A binder for this site on the PTS EIIA type-2 domain-containing protein from Actinomycetes bacterium faces mixed chemistry. The surface is built largely of loops and helices, with greasy and aromatic side chains lying among charges and backbone groups. Covering it sheds water, and any polar group buried along the way needs a new partner.

The target sequence: MLIYKDNIFIDPAINNRQELFDLFNKKLFKKGFVKKGFYRALIERERSYPTGLCVENINIALPHTNPDMVIRETVAVATVKSPVSFGKMGDPDSTIGVSIIFLLLIKNKKAKFYHNLLNKIKNSDILHKIYESDNSQALCLLLIKLLNT

The starting design, a 93-residue minibinder: MKLSKEEKKELIKYIKENYKKLGEKMYNKYKKKGVKVKENSPGVVLDGIINYMYEQKIDIPIKVKALVLSAPDTEDIEIVDDYLKEIEKILKE

In silico complex, binder last:
């Protein structure tokens, strides 16, 4: 899995989930990672099937679309100091404040990829390292090591 | 809440016998909130299973959460059978 520094956003200037997804879409579309219509597909998917997860004392989200919107596979990451509201997976009446967003660009739906990712981030130690990173280059290297070992 | 071996067997049996009803219940929750989802879609059914476990205060293994999140956005309801088999395997661990 290739990870790109330009697709990592540390505390970006956004106020809500819609602005965060717009930021991701503009960067990824400009760089040829996703097809036109990715933003709307992302918004609609997350509304219908929320991806928010509570991992001990830190909350994450794993937004994604179907594979036909993805041109180049990668994972884009944002960390935010002011939590962004996401629906909780499997509980449409609940919302949670999310601090780390993993935007998944996976062309082939591979249960193995999602399983390996969640196994690696299932405890708060690695999530705290990701969250506390203040350097996009260093975070990029951490993610490359995490996702390829 | 951690489950005994017998409680796990009862949970697995309930899910296998009731997943369509759990899906219908989840669909109605989404519909009431104005969210557009497809009735009887695999995603809605799998979310319904997760919701049931939350309501019963059952600790959901992260492997089950990962499996459901990885489910394709498809209308092919037949994939649910494969996912039920994997959920059963995880719950038996």
């Amino acid at each position: 899995m290739l990870i790109y520094k330009d697709n990592i956003f540390i505390d970006p200037a956004i106020n809500n989930r819609q602005e965060l997804f717009d930021l991701f879409n503009k960067k990824l579309f400009k760089k040829g990672f996703v097809k036109k219509g990715f933003y709307r597909a992302l918004i609609e998917r997350e509304r219908s099937y929320p991806t928010g997860l509570c991992v001990e004392n830190i909350n994450i989200a794993l937004p994604h679309t179907n594979p036909d919107m993805v041109i180049r596979e990668t994972v884009a990451v944002a960390t935010v100091k002011s939590p962004v509201s996401f629906g909780k997976m499997g509980d449409p009446d609940s919302t949670i404040g999310v601090s780390i967003i993993f935007l998944l660009l996976i062309k082939n739906k591979k249960a193995k990829f999602y399983h390996n990712l969640l196994n690696k981030i299932k405890n708060s130690d690695i999530l705290h390292k990701i969250y506390e990173s203040d350097n996009s280059q260093a975070l990029c290297l951490l993610l490359i090591k995490l996702l390829n070992t | 809440m951690k489950l005994s071996k017998e409680e796990k067997k009862e949970l697995i049996k309930y899910i296998k016998e009731n997943y369509k009803k759990l899906g219908e219940k989840m669909y109605n929750k989404y519909k009431k909130k104005g969210v557009k989802v497809k009735e009887n879609s695999p995603g809605v059914v799998l979310d319904g299973i997760i919701n049931y476990m939350y309501e019963q205060k059952i600790d959901i293994p992260i492997k089950v959460k990962a499996l459901v999140l990885s489910a394709p956005d498809t209308e092919d309801i037949e994939i649910v059978d494969d996912y039920l088999k994997e959920i059963e395997k995880i719950l038996k661990e």

All structures and outcomes here come from computed predictions of the interface, and none is measured. Every swap is in the binder, and each variant is built on the running best.

Scoring Lys36Ile suggests unchanged binding to the target. The lysine, in a binder loop, hydrogen-bonds to target Ser48 through its backbone, while isoleucine only grazes that serine. The bond appears dispensable, and the starting design stays.

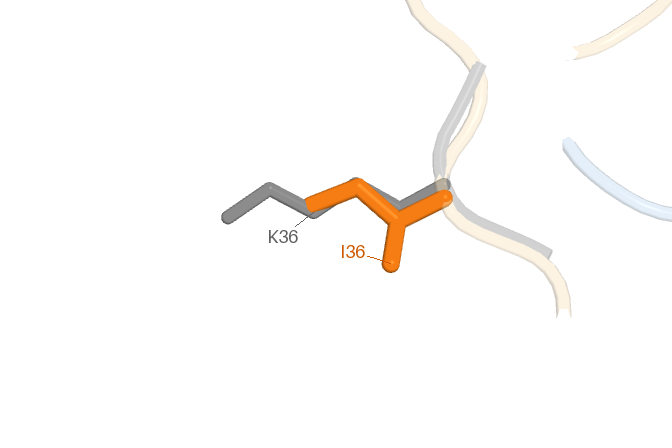
Lys36Ile, with no target residue near enough to draw; close-ups show old side chains in gray, new ones in orange and target residues in blue. Each close-up shows one of several predicted models, with close polar atoms joined by dashes; a bond that most other predictions lack is treated as absent in the text.

Scoring of Asp47Glu against the target places its predicted binding above the running best. In helix 2, aspartate rests against target Gly90, and glutamate reaches target Tyr49 as well. The extra methylene probably helps span the two loops while keeping the charge. Binder Leu69 also picks up target Leu62 and His64. The swap is carried forward.

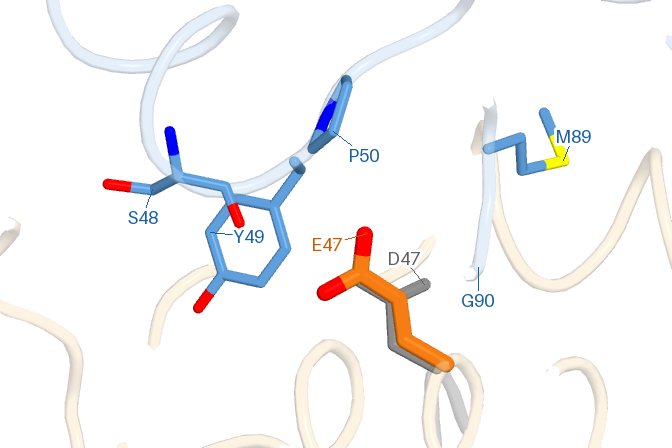
Asp47Glu with target Ser48, Tyr49, Pro50, Met89 and Gly90.

The Lys33Arg/Val68Ala/Glu78Asp/Ile79Ala variant is predicted to leave this binder better able to bind the target. In helix 1, residue 33 trades a hydrogen bond to the backbone of target Pro92 for bonds with target Arg47, involving both backbones. Ala68 in helix 3 largely withdraws from target Met89, and positions 78 and 79 in helix 4 make no lasting target contact before or after. Binder Glu47 now hydrogen-bonds to the backbone of target Gly90. Better backbone pairing may explain the gain, but no single swap can take credit. All four are kept.

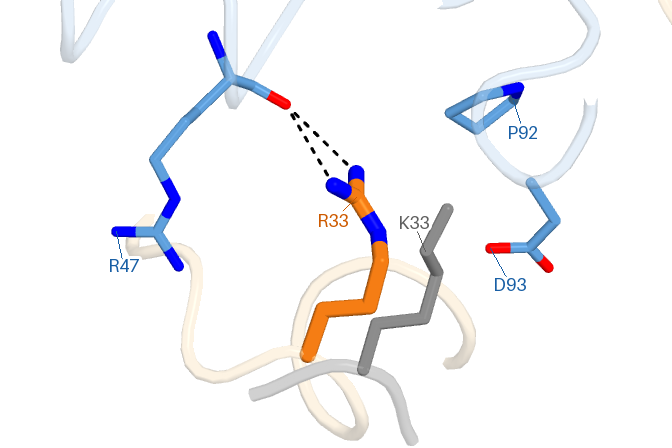
Lys33Arg with target Arg47, Pro92 and Asp93.

Scoring Lys29Gln/Tyr30Asn/Glu47Arg/Leu69Val suggests much poorer binding to the target. In helix 1, Gln29 reduces a salt bridge with target Asp93 to a hydrogen bond, and Asn30 loses the ring's hold on target Ser48 and Pro92. The new arginine brings positive charge near target Arg45, while Val69 in helix 3 no longer packs against target Thr51 or His64. Repulsion and lost packing could both contribute.

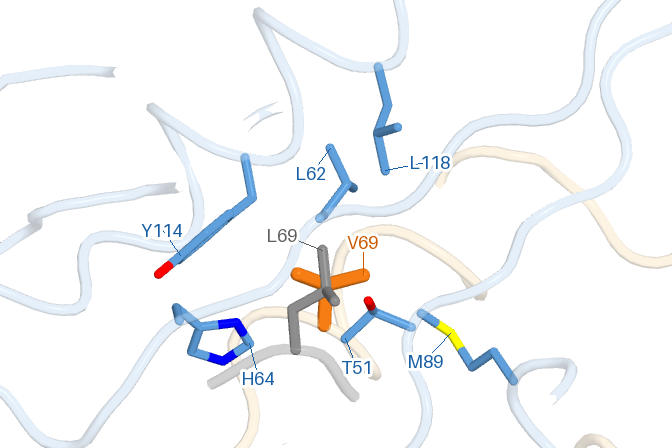
Leu69Val with target Thr51, Leu62, His64, Met89, Tyr114 and Leu118.

Scoring of Lys57Pro against the target places its predicted binding level with the running best. Neither residue holds a contact with the target, and this loop seems to accept proline's restricted backbone. Lysine stays.

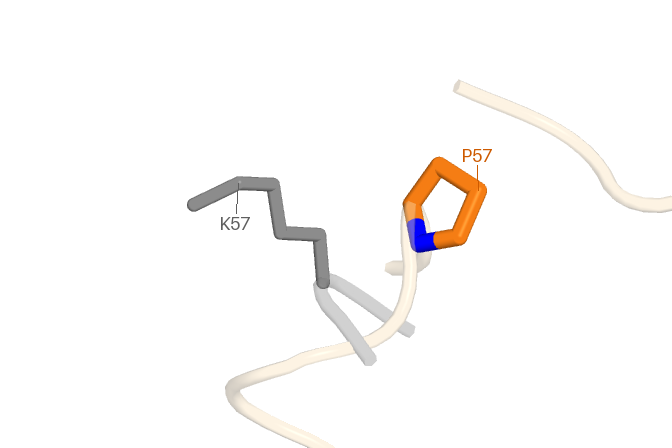
Lys57Pro, with no target residue within drawing range.

The Ser41Ile/Glu47Gln/Lys63Arg/Ala68Arg variant is expected to leave this binder far less able to bind the target. Loop position 41 still just brushes target Tyr49, and position 63 still lies against target His115. Gln47 keeps backbone hydrogen bonding to the target but drops the negative charge. Arg68 reaches target Tyr49 and Met89, at the price of approaching target Arg45. Together the swaps make the binder more positive beside that arginine, a plausible cause of the loss.

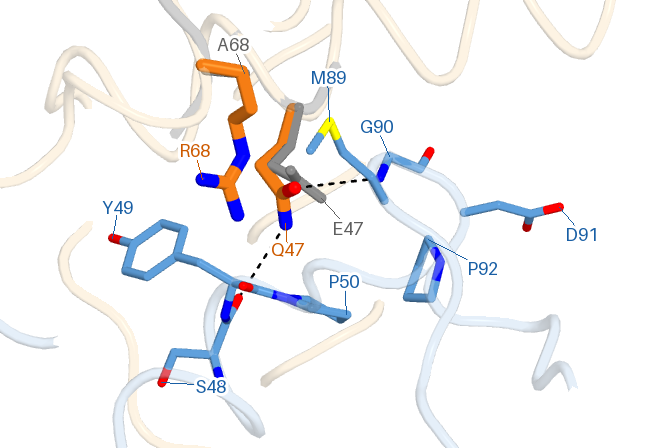
Glu47Gln and Ala68Arg amid target Ser48, Tyr49, Pro50 and Met89 through Pro92.

Scoring Asp73Tyr suggests poorer binding to the target. The aspartate, in helix 3, forms salt bridges with target Arg45 and Lys110. Tyrosine instead hydrogen-bonds to target His64 and the Thr65 backbone and lies against Asn66 and Lys109, while binder Leu69 loses some of its hold. With this swap isolated, the likely lesson is that a neutral ring's new contacts do not repay the lost charge pairing.

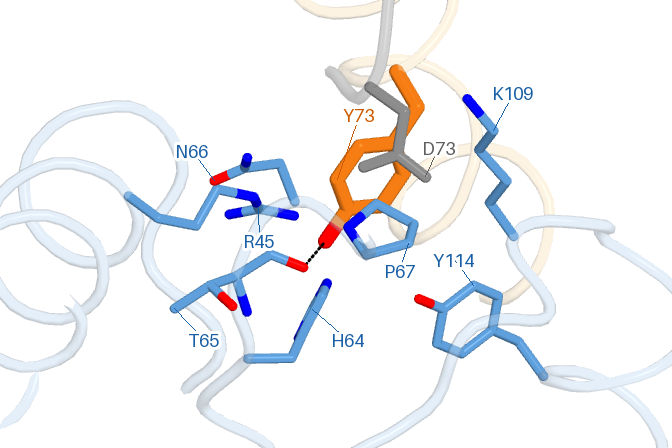
Asp73Tyr with target Arg45, His64 through Pro67, Lys109 and Tyr114.

Scoring of Ile50Tyr/Lys65Ala/Leu69Ser/Asp73Asn against the target places its predicted binding far below the running best. Tyr50 in helix 2 exchanges target Gly90 for Leu53, and Ala65 in helix 3 still touches target Leu53 and Met89. Small, polar Ser69 gives up most of leucine's packing, neutral Asn73 forfeits the salt bridges, and the binder shifts on the target. Weakening neighboring hydrophobic and charged anchors together may be what lets it move.

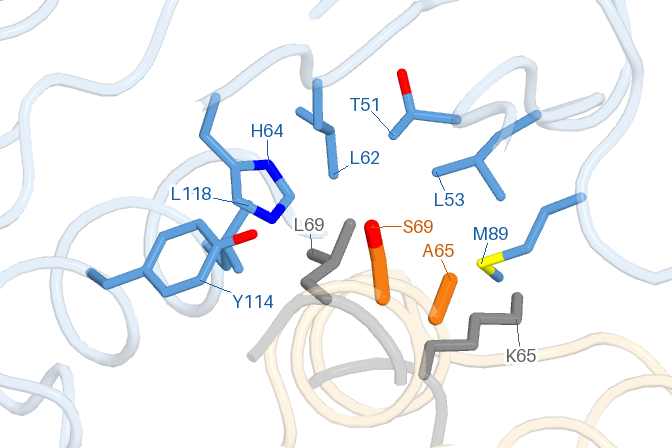
Leu69Ser and Lys65Ala with target Thr51, Leu53, Leu62, His64, Met89, Tyr114 and Leu118.

The Gln56Asn variant is predicted to leave this binder just as able to bind the target. Neither amide, in helix 2, engages the target steadily, so shortening the side chain probably matters little. Glutamine stays.

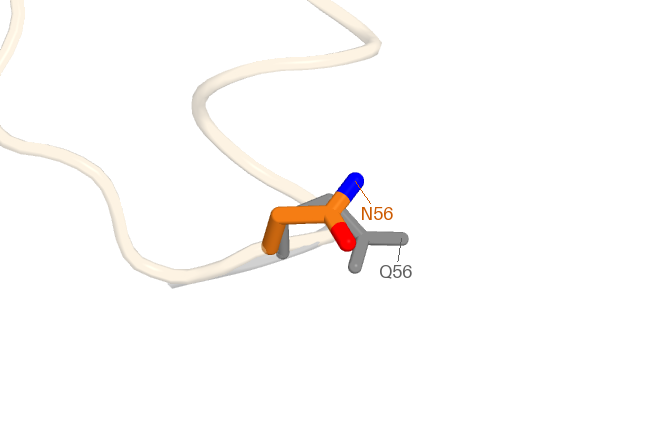
Gln56Asn, with no target residue close enough to show.

Scoring Lys65Ile suggests no real change in binding to the target. Lysine lies against target Leu53 and Met89, presumably through its hydrocarbon stem, and isoleucine keeps both while adding target Leu118. Either kind of nonpolar surface seems sufficient, and the swap is not kept.

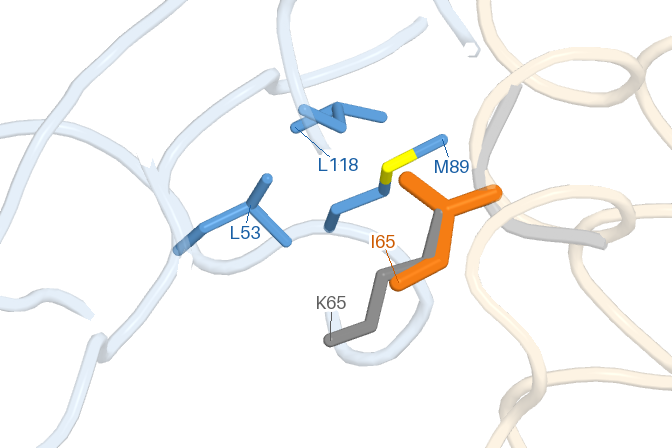
Lys65Ile with target Leu53, Met89 and Leu118.

Scoring of Val35Leu/Glu47His/Asn51His/Ala66Ser against the target puts its modelled binding far below the running best. Leu35 in the loop keeps target Arg47 and Ser48, and His51 in helix 2 keeps asparagine's bond to the backbone of target Gly90. His47 loses its own bond there, along with the negative charge. Ser66 in helix 3 adds a bond to the backbone of target His115, but puts a hydroxyl where a methyl met Tyr114. These modest contact changes do not clearly explain so large a drop.

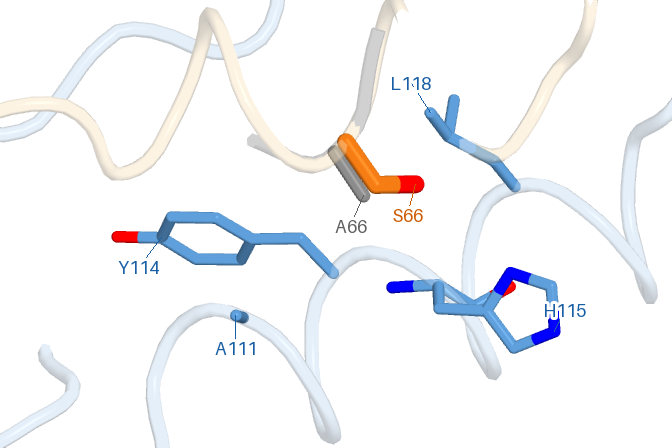
Ala66Ser with target Ala111, Tyr114, His115 and Leu118.

The Tyr54Asn/Leu69Trp/Ser70Tyr/Asp73Tyr variant is expected to leave this binder much less able to bind the target. Asn54 in helix 2 gives up tyrosine's grip on target Lys88 through Gly90. Trp69 extends to target Leu53 and Leu118 but loses the backbone bond to His64, and Tyr70 moves from target Tyr114 to Lys110 and Ala111. Tyr73, already unfavorable alone, again removes the salt bridges. Crowding among the new rings may add to the cost.

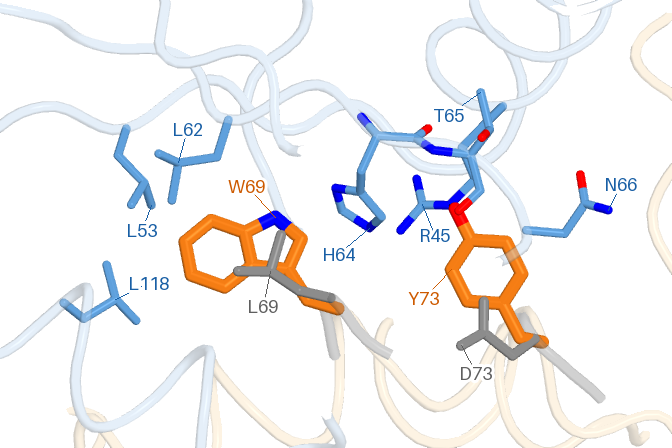
Leu69Trp and Asp73Tyr with target Arg45, Leu53, Leu62, His64 through Asn66 and Leu118.

Scoring Leu69Met suggests about the same binding to the target. Methionine loses target Thr51 but preserves the packing against Leu62, His64, Met89 and Tyr114, and the backbone bonds to Arg45 and His64. A flexible hydrophobe of similar size apparently fills this pocket equally well. Leucine stays.

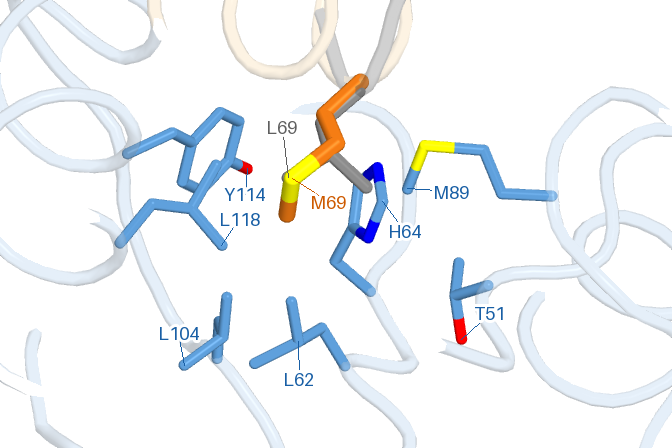
Leu69Met with target Thr51, Leu62, His64, Met89, Leu104, Tyr114 and Leu118.

Scoring of Gly43Leu against the target places its predicted binding far below the running best. The glycine, in helix 2, scarcely meets target Tyr49, whereas leucine presses against it. Binder Glu47 then loses both that ring and its hydrogen bond to target Gly90, and binder Ile50 loses target Met89. The added bulk likely takes up room that this helix needs to seat closely.

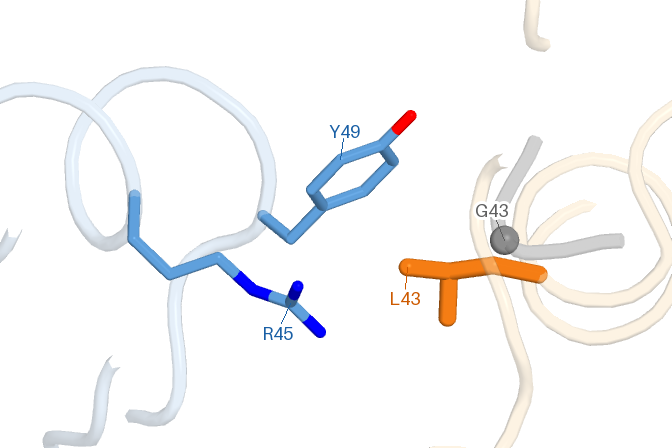
Gly43Leu with target Arg45 and Tyr49.

The Lys29Glu/Val37Phe/Glu47Gln/Lys65Asp variant is predicted to leave this binder far less able to bind the target. No reliable bound arrangement emerges, so only the old contacts can guide an explanation. Glu29 could repel target Asp93, the lysine's former partner, and Asp65 would put a short, charged group against greasy target Leu53 and Met89. Phe37 might crowd target Tyr49 where valine fits, and Gln47 removes a charge.

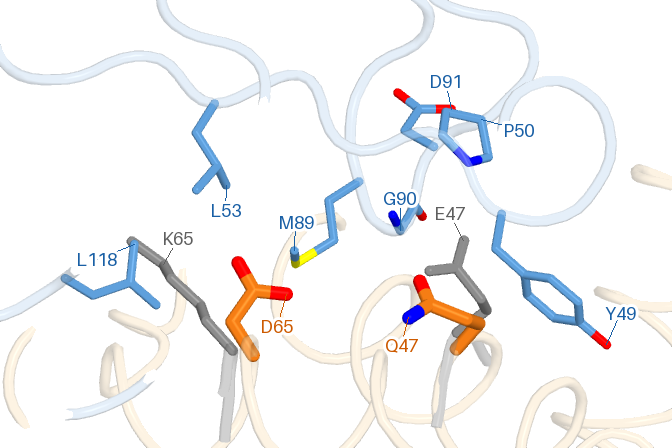
Glu47Gln and Lys65Asp, laid onto the earlier design's pose, with target Tyr49, Pro50, Leu53, Met89 through Asp91 and Leu118.

The best design overall carries Lys33Arg/Asp47Glu/Val68Ala/Glu78Asp/Ile79Ala. It has a confidently modelled interface and is predicted to bind far better than the start.

Its sequence: MKLSKEEKKELIKYIKENYKKLGEKMYNKYKKRGVKVKENSPGVVLEGIINYMYEQKIDIPIKVKALALSAPDTEDIDAVDDYLKEIEKILKE

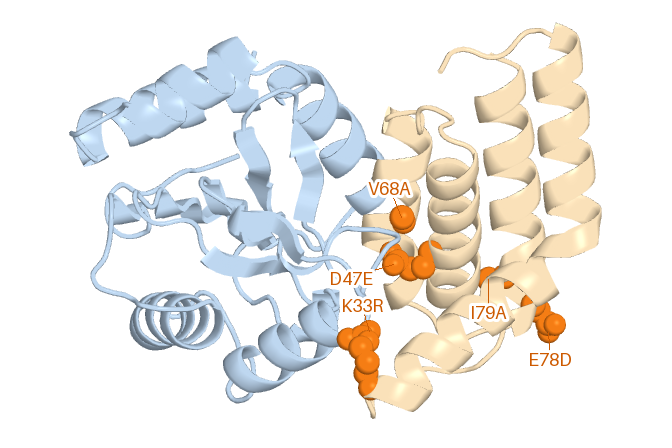
The final complex, with the target pale blue, the binder pale orange and side chains that differ from the start as orange spheres.

On binder helix 2, the predictions favor glutamate at 47 to span target Tyr49 and Gly90, with glycine at 43 leaving it room. On helix 3 they favor aspartate at 73, facing target Arg45 and Lys110, and leucine or methionine at 69, in the pocket lined by target Leu62, His64, Met89 and Tyr114. Binder position 65 accepts lysine or isoleucine against target Leu53 and Met89.

Support for the rest of the binder comes only from combined swaps: Lys29 pairing with target Asp93, Arg33 bonding with the backbone of target Arg47, and Tyr30 and Tyr54 covering the target's loops. The clearest things to avoid are bulk at binder position 43 and a neutral ring in place of the acid at 73. More tentatively, the predictions disfavor positive charge near target Arg45 and much smaller or larger side chains at binder position 69.